Interviewer: How does a nanobody grip a site where aromatic side chains lie among polar loops and exposed backbone? The target is a bacterial Activator of Hsp90 ATPase homologue 1/2-like C-terminal domain-containing protein.

The target sequence is MNHANWSAFTKRIPVKSTVEKIYRAWGTQEGLEKWFLRSAVFITTEKKQRERTSFIQKGDTFTWHWHGYSDSVFEKREVISANGKDQIQFTFSGGCLVTVTALPVGDITICELKQENIPSDDNPNTNLYVGCGEGWTFYLANLKSYLEGGLDLRNKDVTITKVINS

The starting nanobody is QVQLVESGGGVVQPGRSLRLSCAASGFTLSDYYMGWYRQAPGKQRELVARIDSDDGSTNYADSVKGRFTISRDNSKNTMYLQMNSLKPEDTAVYYCAAILRLTSGPLLLHWGQGTQVTVSS

A model of the two together, with the target as the first chain:
Amino acid sequence: MNHANWSAFTKRIPVKSTVEKIYRAWGTQEGLEKWFLRSAVFITTEKKQRERTSFIQKGDTFTWHWHGYSDSVFEKREVISANGKDQIQFTFSGGCLVTVTALPVGDITICELKQENIPSDDNPNTNLYVGCGEGWTFYLANLKSYLEGGLDLRNKDVTITKVINS
Amino acid sequence: QVQLVESGGGVVQPGRSLRLSCAASGFTLSDYYMGWYRQAPGKQRELVARIDSDDGSTNYADSVKGRFTISRDNSKNTMYLQMNSLKPEDTAVYYCAAILRLTSGPLLLHWGQGTQVTVSS
Repeated sequence: MNHANWSAFTKRIPVKSTVEKIYRAWGTQEGLEKWFLRSAVFITTEKKQRERTSFIQKGDTFTWHWHGYSDSVFEKREVISANGKDQIQFTFSGGCLVTVTALPVGDITICELKQENIPSDDNPNTNLYVGCGEGWTFYLANLKSYLEGGLDLRNKDVTITKVINS
Repeated sequence: QVQLVESGGGVVQPGRSLRLSCAASGFTLSDYYMGWYRQAPGKQRELVARIDSDDGSTNYADSVKGRFTISRDNSKNTMYLQMNSLKPEDTAVYYCAAILRLTSGPLLLHWGQGTQVTVSS
């Protein structure tokens, strides 16, 4: 039996936008808060809070909170690389590695997300392959909506629970 | 903040037992899916045992079934892994894990620094 075939996935979404706008949507606190997170604070290697509109850098640590959840629900990880142009890599839930790449293709840009180093687990309720795959699919669709002038698809009402979108 | 601290690892001979403990703080352990993962050098981190927050049901990797037992003590906010009949292939760093499935976000998995278990003659 091939136990390791759930160790990574790639998601790709075409966006009618530029490499620069996609990079900014991922690479700044302000950008991330528009489509993904309630709070996306980054701390520099010098232990200072990064300005909301400044590009993140290698070695930044972050604390992320989602809409629909209290501050006790968070992700705290590190930026592994950020080239200022078209690629960002960060650590994520369960020790996973996420790489986001903006790829121009004619008049559109593909936002590509690869998540790897996924721990093996055969339970769909605890499996990061399934859980993160579903979560990233929703948020990449919201990124597309945001950058193409659409609605924010997220549920921000904490009293509405057990729903897609937060 | 969520914090998990593993303890109880060590060096033992094949056939012996160890009991790992995982002390949790910053959350109520019974509210989460709880589990043990392990990682041997050069290998993918893998689930060893899981206890369900809903009904307390347990699940084990085939390689440890019948030898390992996961349990929890909610009054101490602590989870345990009893490891009997240890084999050299059980050698790994063992991580306690707390898992919260966000219904529409990426799944959260937290774990601590780990505790080394070495099984050698």

Designer: It must cover greasy surface while satisfying hydrogen-bonding groups. All structures and binding changes here are computed, not measured. Numbering is sequential, without an antibody scheme. Mutations are in the binder, and their contact partners belong to the target. Each trial is compared with the parent sequence, the best design so far.

Interviewer: What about serine 104 to valine and glycine 105 to valine, in the CDR3 loop? Ser104 touches Ile164 and hydrogen-bonds to Asn165's backbone; Gly105 grazes Gly135 and Tyr139.

Designer: The pair is predicted to be neutral and is dropped. Val105 meets Gly135, Tyr139 and Asn165, but Val104 loses the serine's contacts, so the effects may cancel.

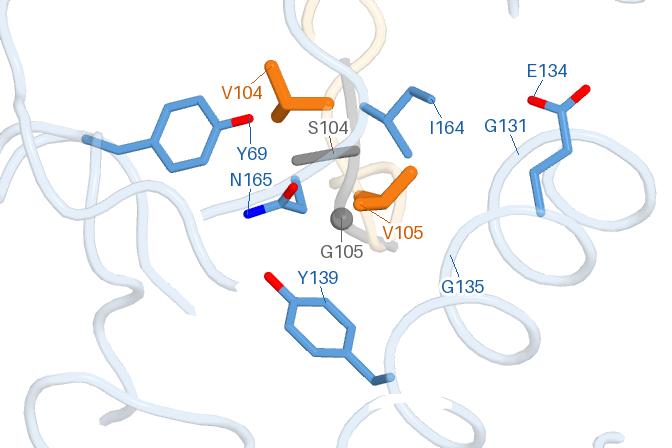
Serine 104 to valine and glycine 105 to valine, old side chains gray and new orange, near target Tyr139 and Asn165 in blue. In every panel, a dashed line is a polar contact in that particular model; some don't hold up in repeat predictions, and the text doesn't count them.

Interviewer: And leucine 107 to isoleucine with leucine 109 to glutamate? Both leucines touch Leu128 and bond to Ser93 through their backbones.

Designer: Predicted affinity falls. No reliable pose emerges, so a penalty for placing charge beside Leu128 is only a guess.

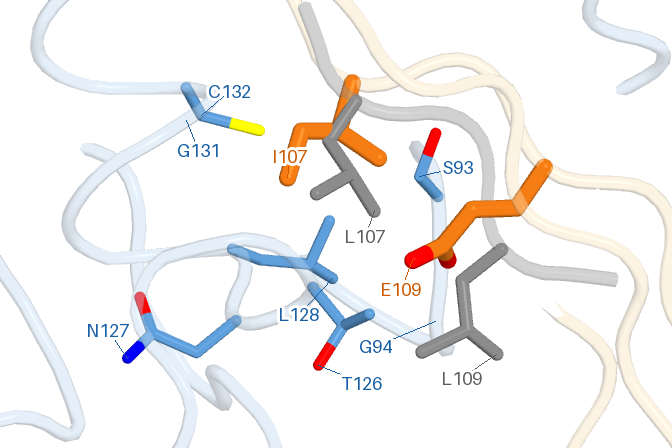
Leucine 107 to isoleucine and leucine 109 to glutamate, near target Ser93 and Leu128.

Interviewer: What of arginine 101 to lysine and leucine 108 to valine? Arg101 has no steady partner; Leu108 rests on Trp66 and Glu75.

Designer: They give a predicted gain and enter the parent sequence. Lys101 has no steady partner either, and Val108 only brushes Glu75 and Ser93. Binder His110 gains a hydrogen bond to Ser72's backbone, but other contacts disappear, leaving the gain largely unexplained.

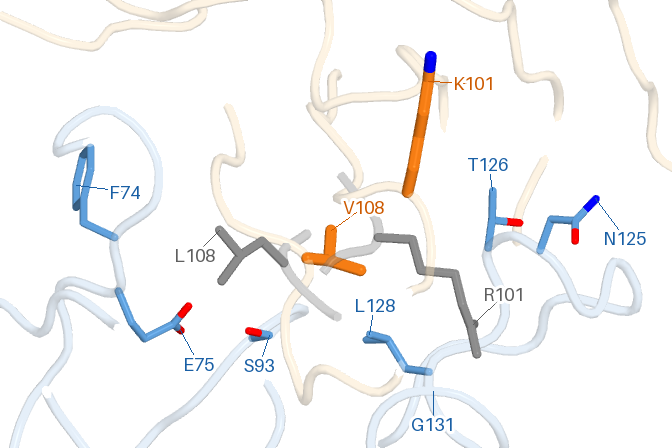
Arginine 101 to lysine and leucine 108 to valine, near target Glu75 and Ser93.

Interviewer: On this background, how do leucine 107 to isoleucine and leucine 109 to glutamate fare? Here Leu107 touches Trp66, and Leu109 skims Glu75 and Arg77.

Designer: The predicted loss is large. Again there is no dependable pose to explain it.

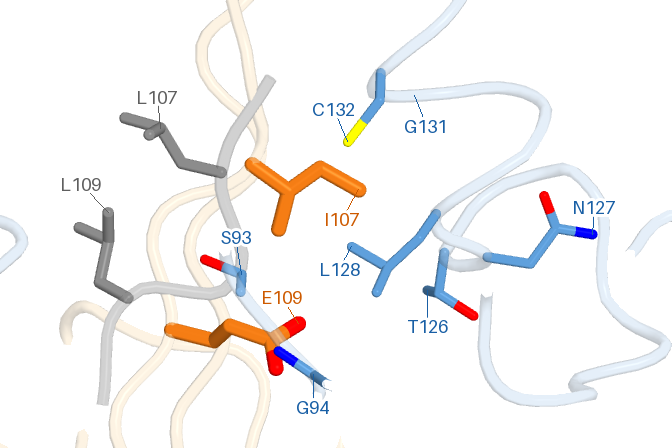
Leucine 107 to isoleucine and leucine 109 to glutamate, near target Gly94 and Leu128.

Interviewer: And threonine 103 to histidine with valine 108 to serine? Thr103 hydrogen-bonds to Tyr69 and touches Lys162; Val108 brushes Glu75 and Ser93.

Designer: The modelled interaction gets weaker. The pose is uncertain, though losing nonpolar surface at 108 could contribute.

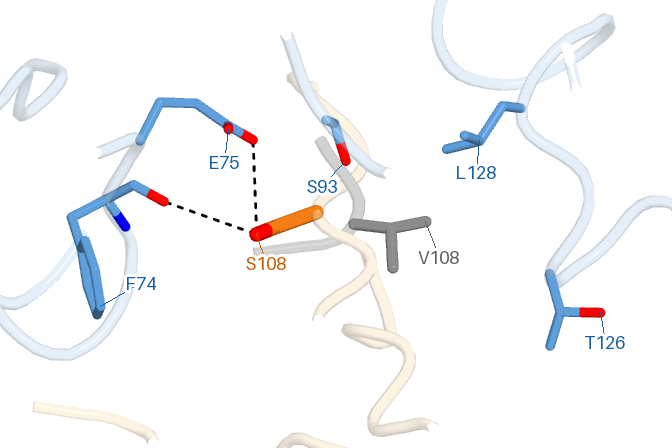
Valine 108 to serine, near target Glu75 and Ser93.

Interviewer: Take threonine 103 to glutamate, proline 106 to phenylalanine and leucine 107 to isoleucine. Thr103 meets Tyr69 and Lys162, Pro106 lies against Phe92 and Tyr139, and Leu107 touches Trp66.

Designer: Predicted affinity rises, and all three are kept. Phe106 nestles among Phe36, Phe92, Cys132, Gly135, Trp136 and Tyr139, with a backbone hydrogen bond to Gly131. Glu103 touches Lys162 and Val163, and Ile107 covers Thr126 and Leu128. Filling an aromatic pocket plausibly helps by burying nonpolar surface, although this trial cannot apportion credit.

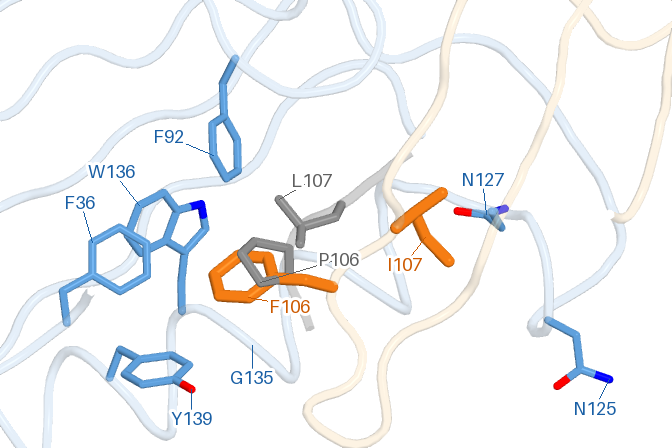
Proline 106 to phenylalanine and leucine 107 to isoleucine, near target Phe36, Phe92 and Trp136.

Interviewer: What about glutamate 103 to isoleucine and leucine 109 to arginine? Glu103 contacts Tyr69, Lys162 and Val163; Leu109 sits on Gly94, its backbone bonded to Arg77 and Ser93.

Designer: This is predicted to be deleterious. Ile103 adds Ile164 and Arg109 forms a salt bridge with Asp121, but the leucine's bonds vanish, as does binder Tyr37's bond to Asp121. The new charge pair may cost more than it supplies.

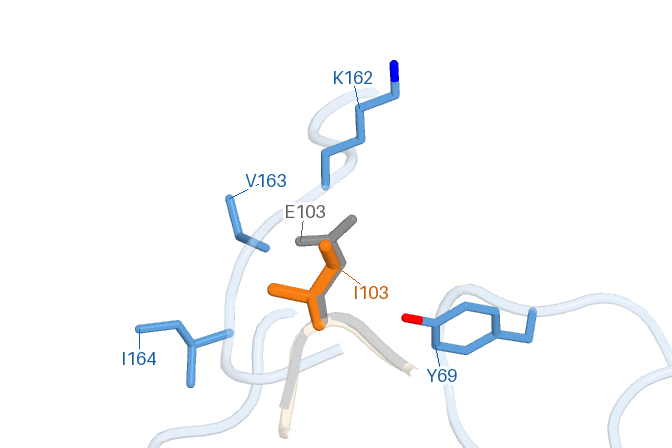
Glutamate 103 to isoleucine, near target Lys162, Val163 and Ile164.

Interviewer: And tyrosine 32 to proline, leucine 102 to threonine and glutamate 103 to tyrosine? Tyr32 grazes Ser72, Leu102 covers Trp66 and Tyr69, and Glu103 has those same partners.

Designer: Predicted affinity falls. Tyr103 preserves the glutamate's contacts, but Thr102 loses Trp66 and Pro32 has no stable partner. Reduced aromatic coverage or a proline-constrained CDR1 loop could be responsible.

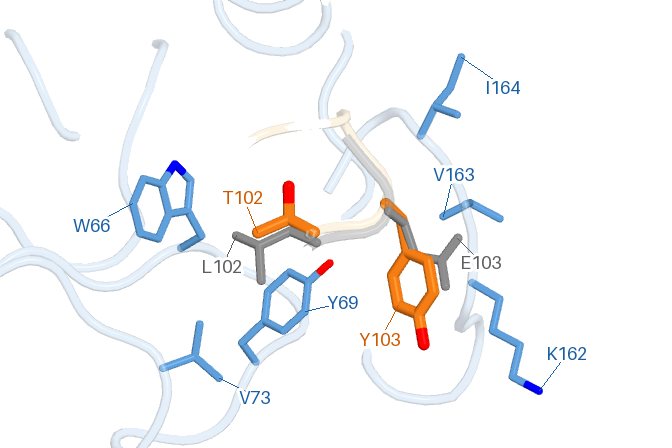
Leucine 102 to threonine and glutamate 103 to tyrosine, near target Trp66 and Tyr69.

Interviewer: How about arginine 50 to leucine, in CDR2, with valine 108 to methionine? Arg50 lies against Asn123 and Thr126, and Val108 now touches Trp66.

Designer: The modelled interaction gets stronger, and both join the parent sequence. Leu50 keeps the same partners without a charge, Met108 spans Trp66 and Glu75, and binder Tyr33 gains a hydrogen bond to Asn125. Methionine's reach may suit this surface, but either mutation could be the cause.

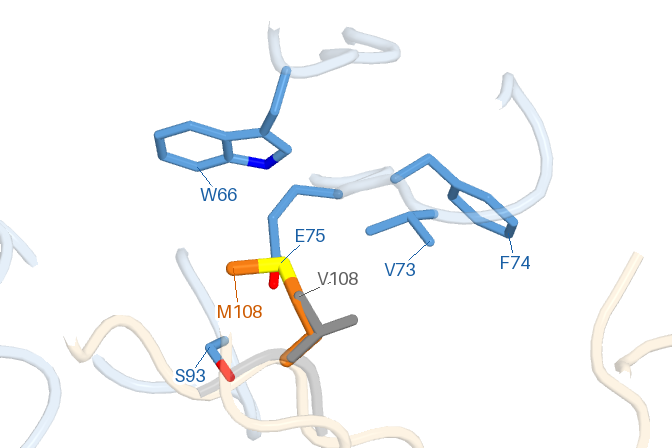
Valine 108 to methionine, near target Trp66 and Glu75.

Interviewer: Then phenylalanine 106 to tyrosine and isoleucine 107 to threonine? Phe106 occupies the aromatic pocket; Ile107 covers Thr126 and Leu128 and bonds to Ser93.

Designer: There is a predicted loss. Tyr106 stays in the pocket but loses Phe36, while Thr107 touches Leu128 and Gly131, giving up Thr126 and Ser93. Each adds a hydroxyl, which may be costly to bury.

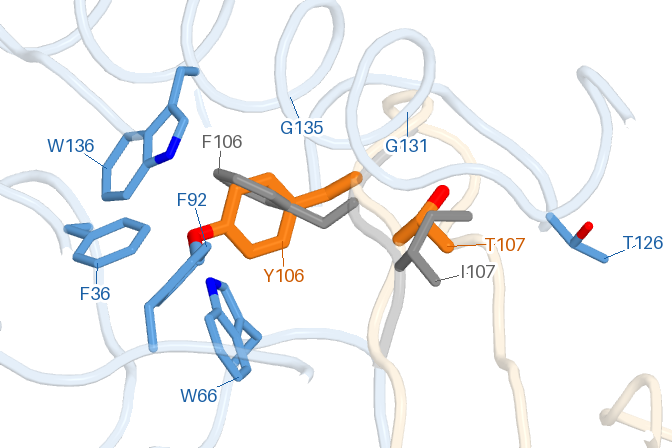
Phenylalanine 106 to tyrosine and isoleucine 107 to threonine, near target Phe36 and Thr126.

Interviewer: Consider aspartate 52 to asparagine, methionine 108 to leucine and leucine 109 to glutamate. Asp52 has no regular partner, Met108 spans Trp66 and Glu75, and Leu109 rests on Gly94 and Leu128.

Designer: The modelled interaction weakens. Asn52 remains unengaged, and Leu108 meets Trp66, Val73 and Phe74. Glu109 bonds to Gly94 but loses the leucine's packing, and binder Tyr37 leaves Pro119 and Asp121. Charge at 109 is again a suspect.

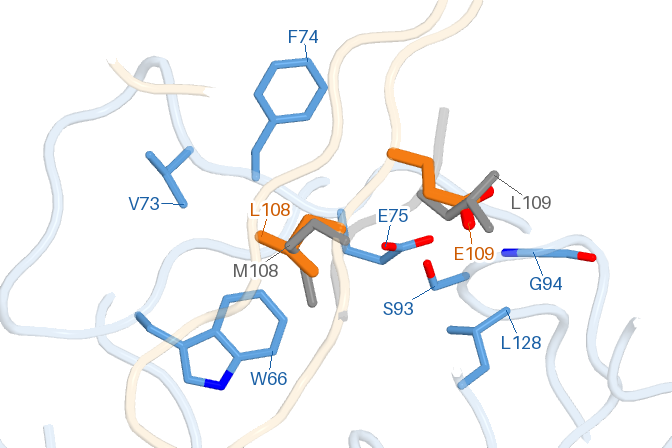
Methionine 108 to leucine and leucine 109 to glutamate, near target Trp66, Gly94 and Leu128.

Interviewer: What of phenylalanine 106 to valine and leucine 109 to histidine? The originals fill the pocket and cover Gly94 and Leu128, respectively.

Designer: Predicted affinity falls sharply. Val106 reaches only Gly135 and Tyr139 and loses the Gly131 bond, whereas His109 retains most of the leucine's contacts. That points toward the emptied pocket, without clearing histidine.

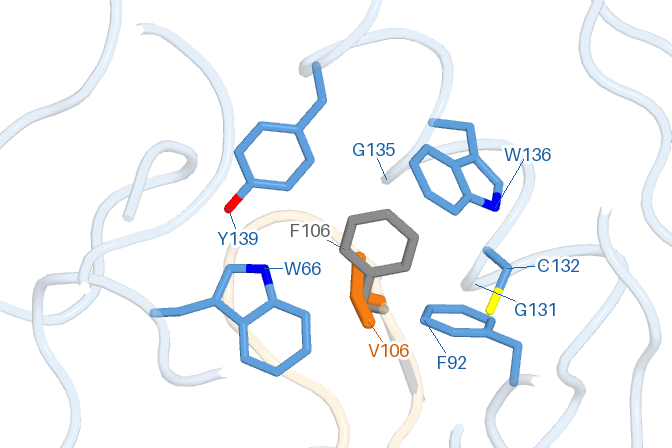
Phenylalanine 106 to valine, near target Phe92, Gly135 and Tyr139.

Interviewer: And isoleucine 99 to phenylalanine with phenylalanine 106 to leucine? Ile99 touches Thr126, and Phe106 the pocket's aromatic walls.

Designer: Together they are predicted to be deleterious. Both replacements keep their predecessors' partners, so the contacts do not explain it.

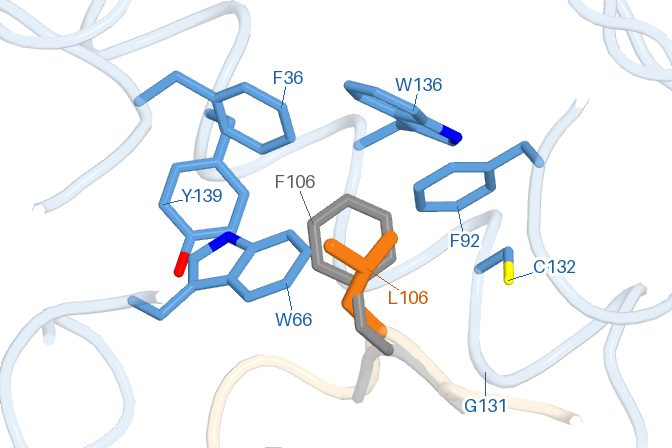
Phenylalanine 106 to leucine, near target Phe36, Phe92 and Trp136.

Interviewer: Suppose phenylalanine 106 to leucine comes with tyrosine 33 to leucine and isoleucine 107 to valine. Outside the pocket, Tyr33 contacts Asn125 and Thr126, and Ile107 covers Thr126 and Leu128.

Designer: Predicted affinity is about level, so the parent sequence stays. Leu106 and Val107 preserve the earlier contacts, while Leu33 just grazes Thr126. New interactions, including a salt bridge from binder Lys101 to Glu134, may compensate.

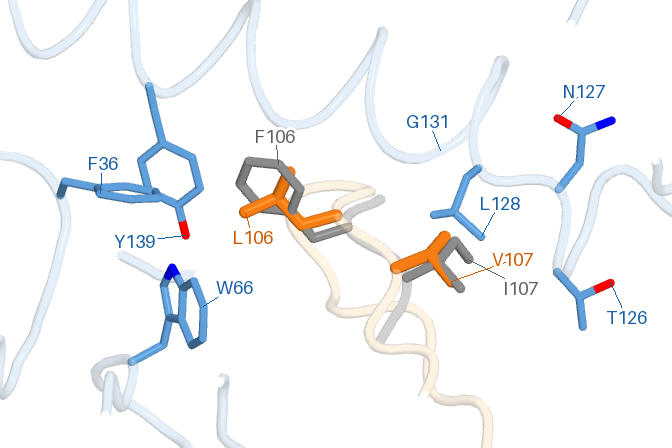
Phenylalanine 106 to leucine and isoleucine 107 to valine, near target Trp66 and Leu128.

Interviewer: What about tyrosine 33 to serine and glycine 105 to tyrosine? Tyr33 bonds to Asn125, and Gly105 skims Gly131, Cys132 and Glu134.

Designer: The modelled interaction gets much weaker. Ser33 disengages, Tyr105 presses on Glu134, and binder Ser104 loses its backbone bond to Gly135. A large ring may shift the loop along the target helix, compounding the lost contacts at 33.

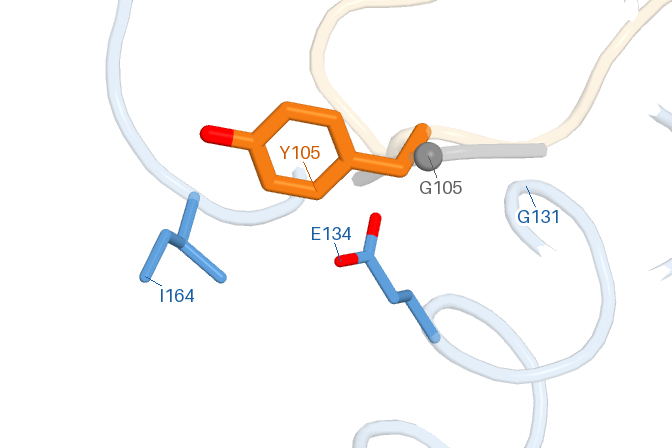
Glycine 105 to tyrosine, near target Gly131 and Glu134.

Interviewer: And leucine 102 to isoleucine with phenylalanine 106 to leucine? Leu102 covers Trp66 and Tyr69, while Phe106 sits in the pocket.

Designer: They are predicted to be neutral and are not kept. Both retain their partners. Leucine therefore seems adequate at 106, which suggests that Phe99 accounts for the loss when those two are paired.

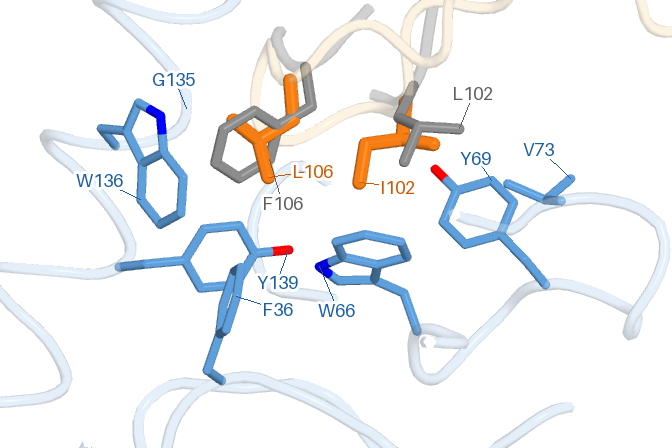
Leucine 102 to isoleucine and phenylalanine 106 to leucine, near target Trp66, Tyr69 and Tyr139.

Interviewer: Which design comes out best overall?

Designer: The one carrying Leu50, Lys101, Glu103, Phe106, Ile107 and Met108. It shows a large predicted gain over the start, with a confidently modelled interface.

Its sequence is QVQLVESGGGVVQPGRSLRLSCAASGFTLSDYYMGWYRQAPGKQRELVALIDSDDGSTNYADSVKGRFTISRDNSKNTMYLQMNSLKPEDTAVYYCAAILKLESGFIMLHWGQGTQVTVSS

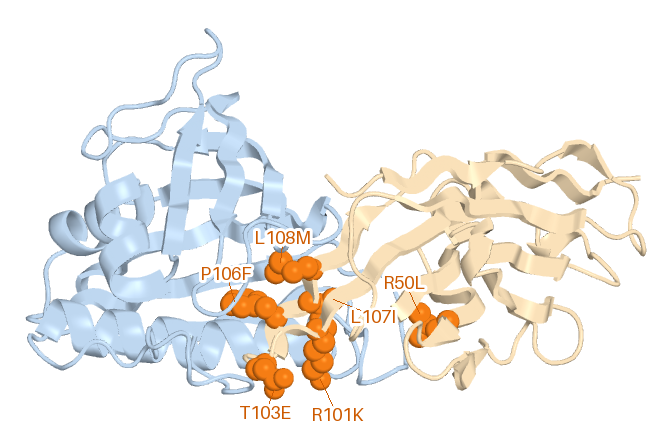
The whole final complex, with the target pale blue, the binder pale orange and the mutated side chains as orange spheres.

Interviewer: So what does this target want from a binder?

Designer: The predictions favor a CDR3 that combines nonpolar packing with backbone hydrogen bonds. That means phenylalanine or leucine at 106 in the aromatic pocket, leucine or isoleucine at 102 against Trp66 and Tyr69, isoleucine or valine at 107, and leucine at 109 over Gly94 and Leu128. Binder Met108 and Leu50 are favored as a pair. The nanobody's framework residues Tyr37, Gln44, Arg45, Leu47 and Trp111 hold the target loop from Ile118 to Asp121, though no trial varies them.

Because mutations always come in groups, individual preferences remain inferences. The predictions lean against charge at 109, valine at 106, hydroxyls at 106 and 107, and large rings at 99 or 105. They favor filling the pocket while leaving the surrounding backbone bonds intact.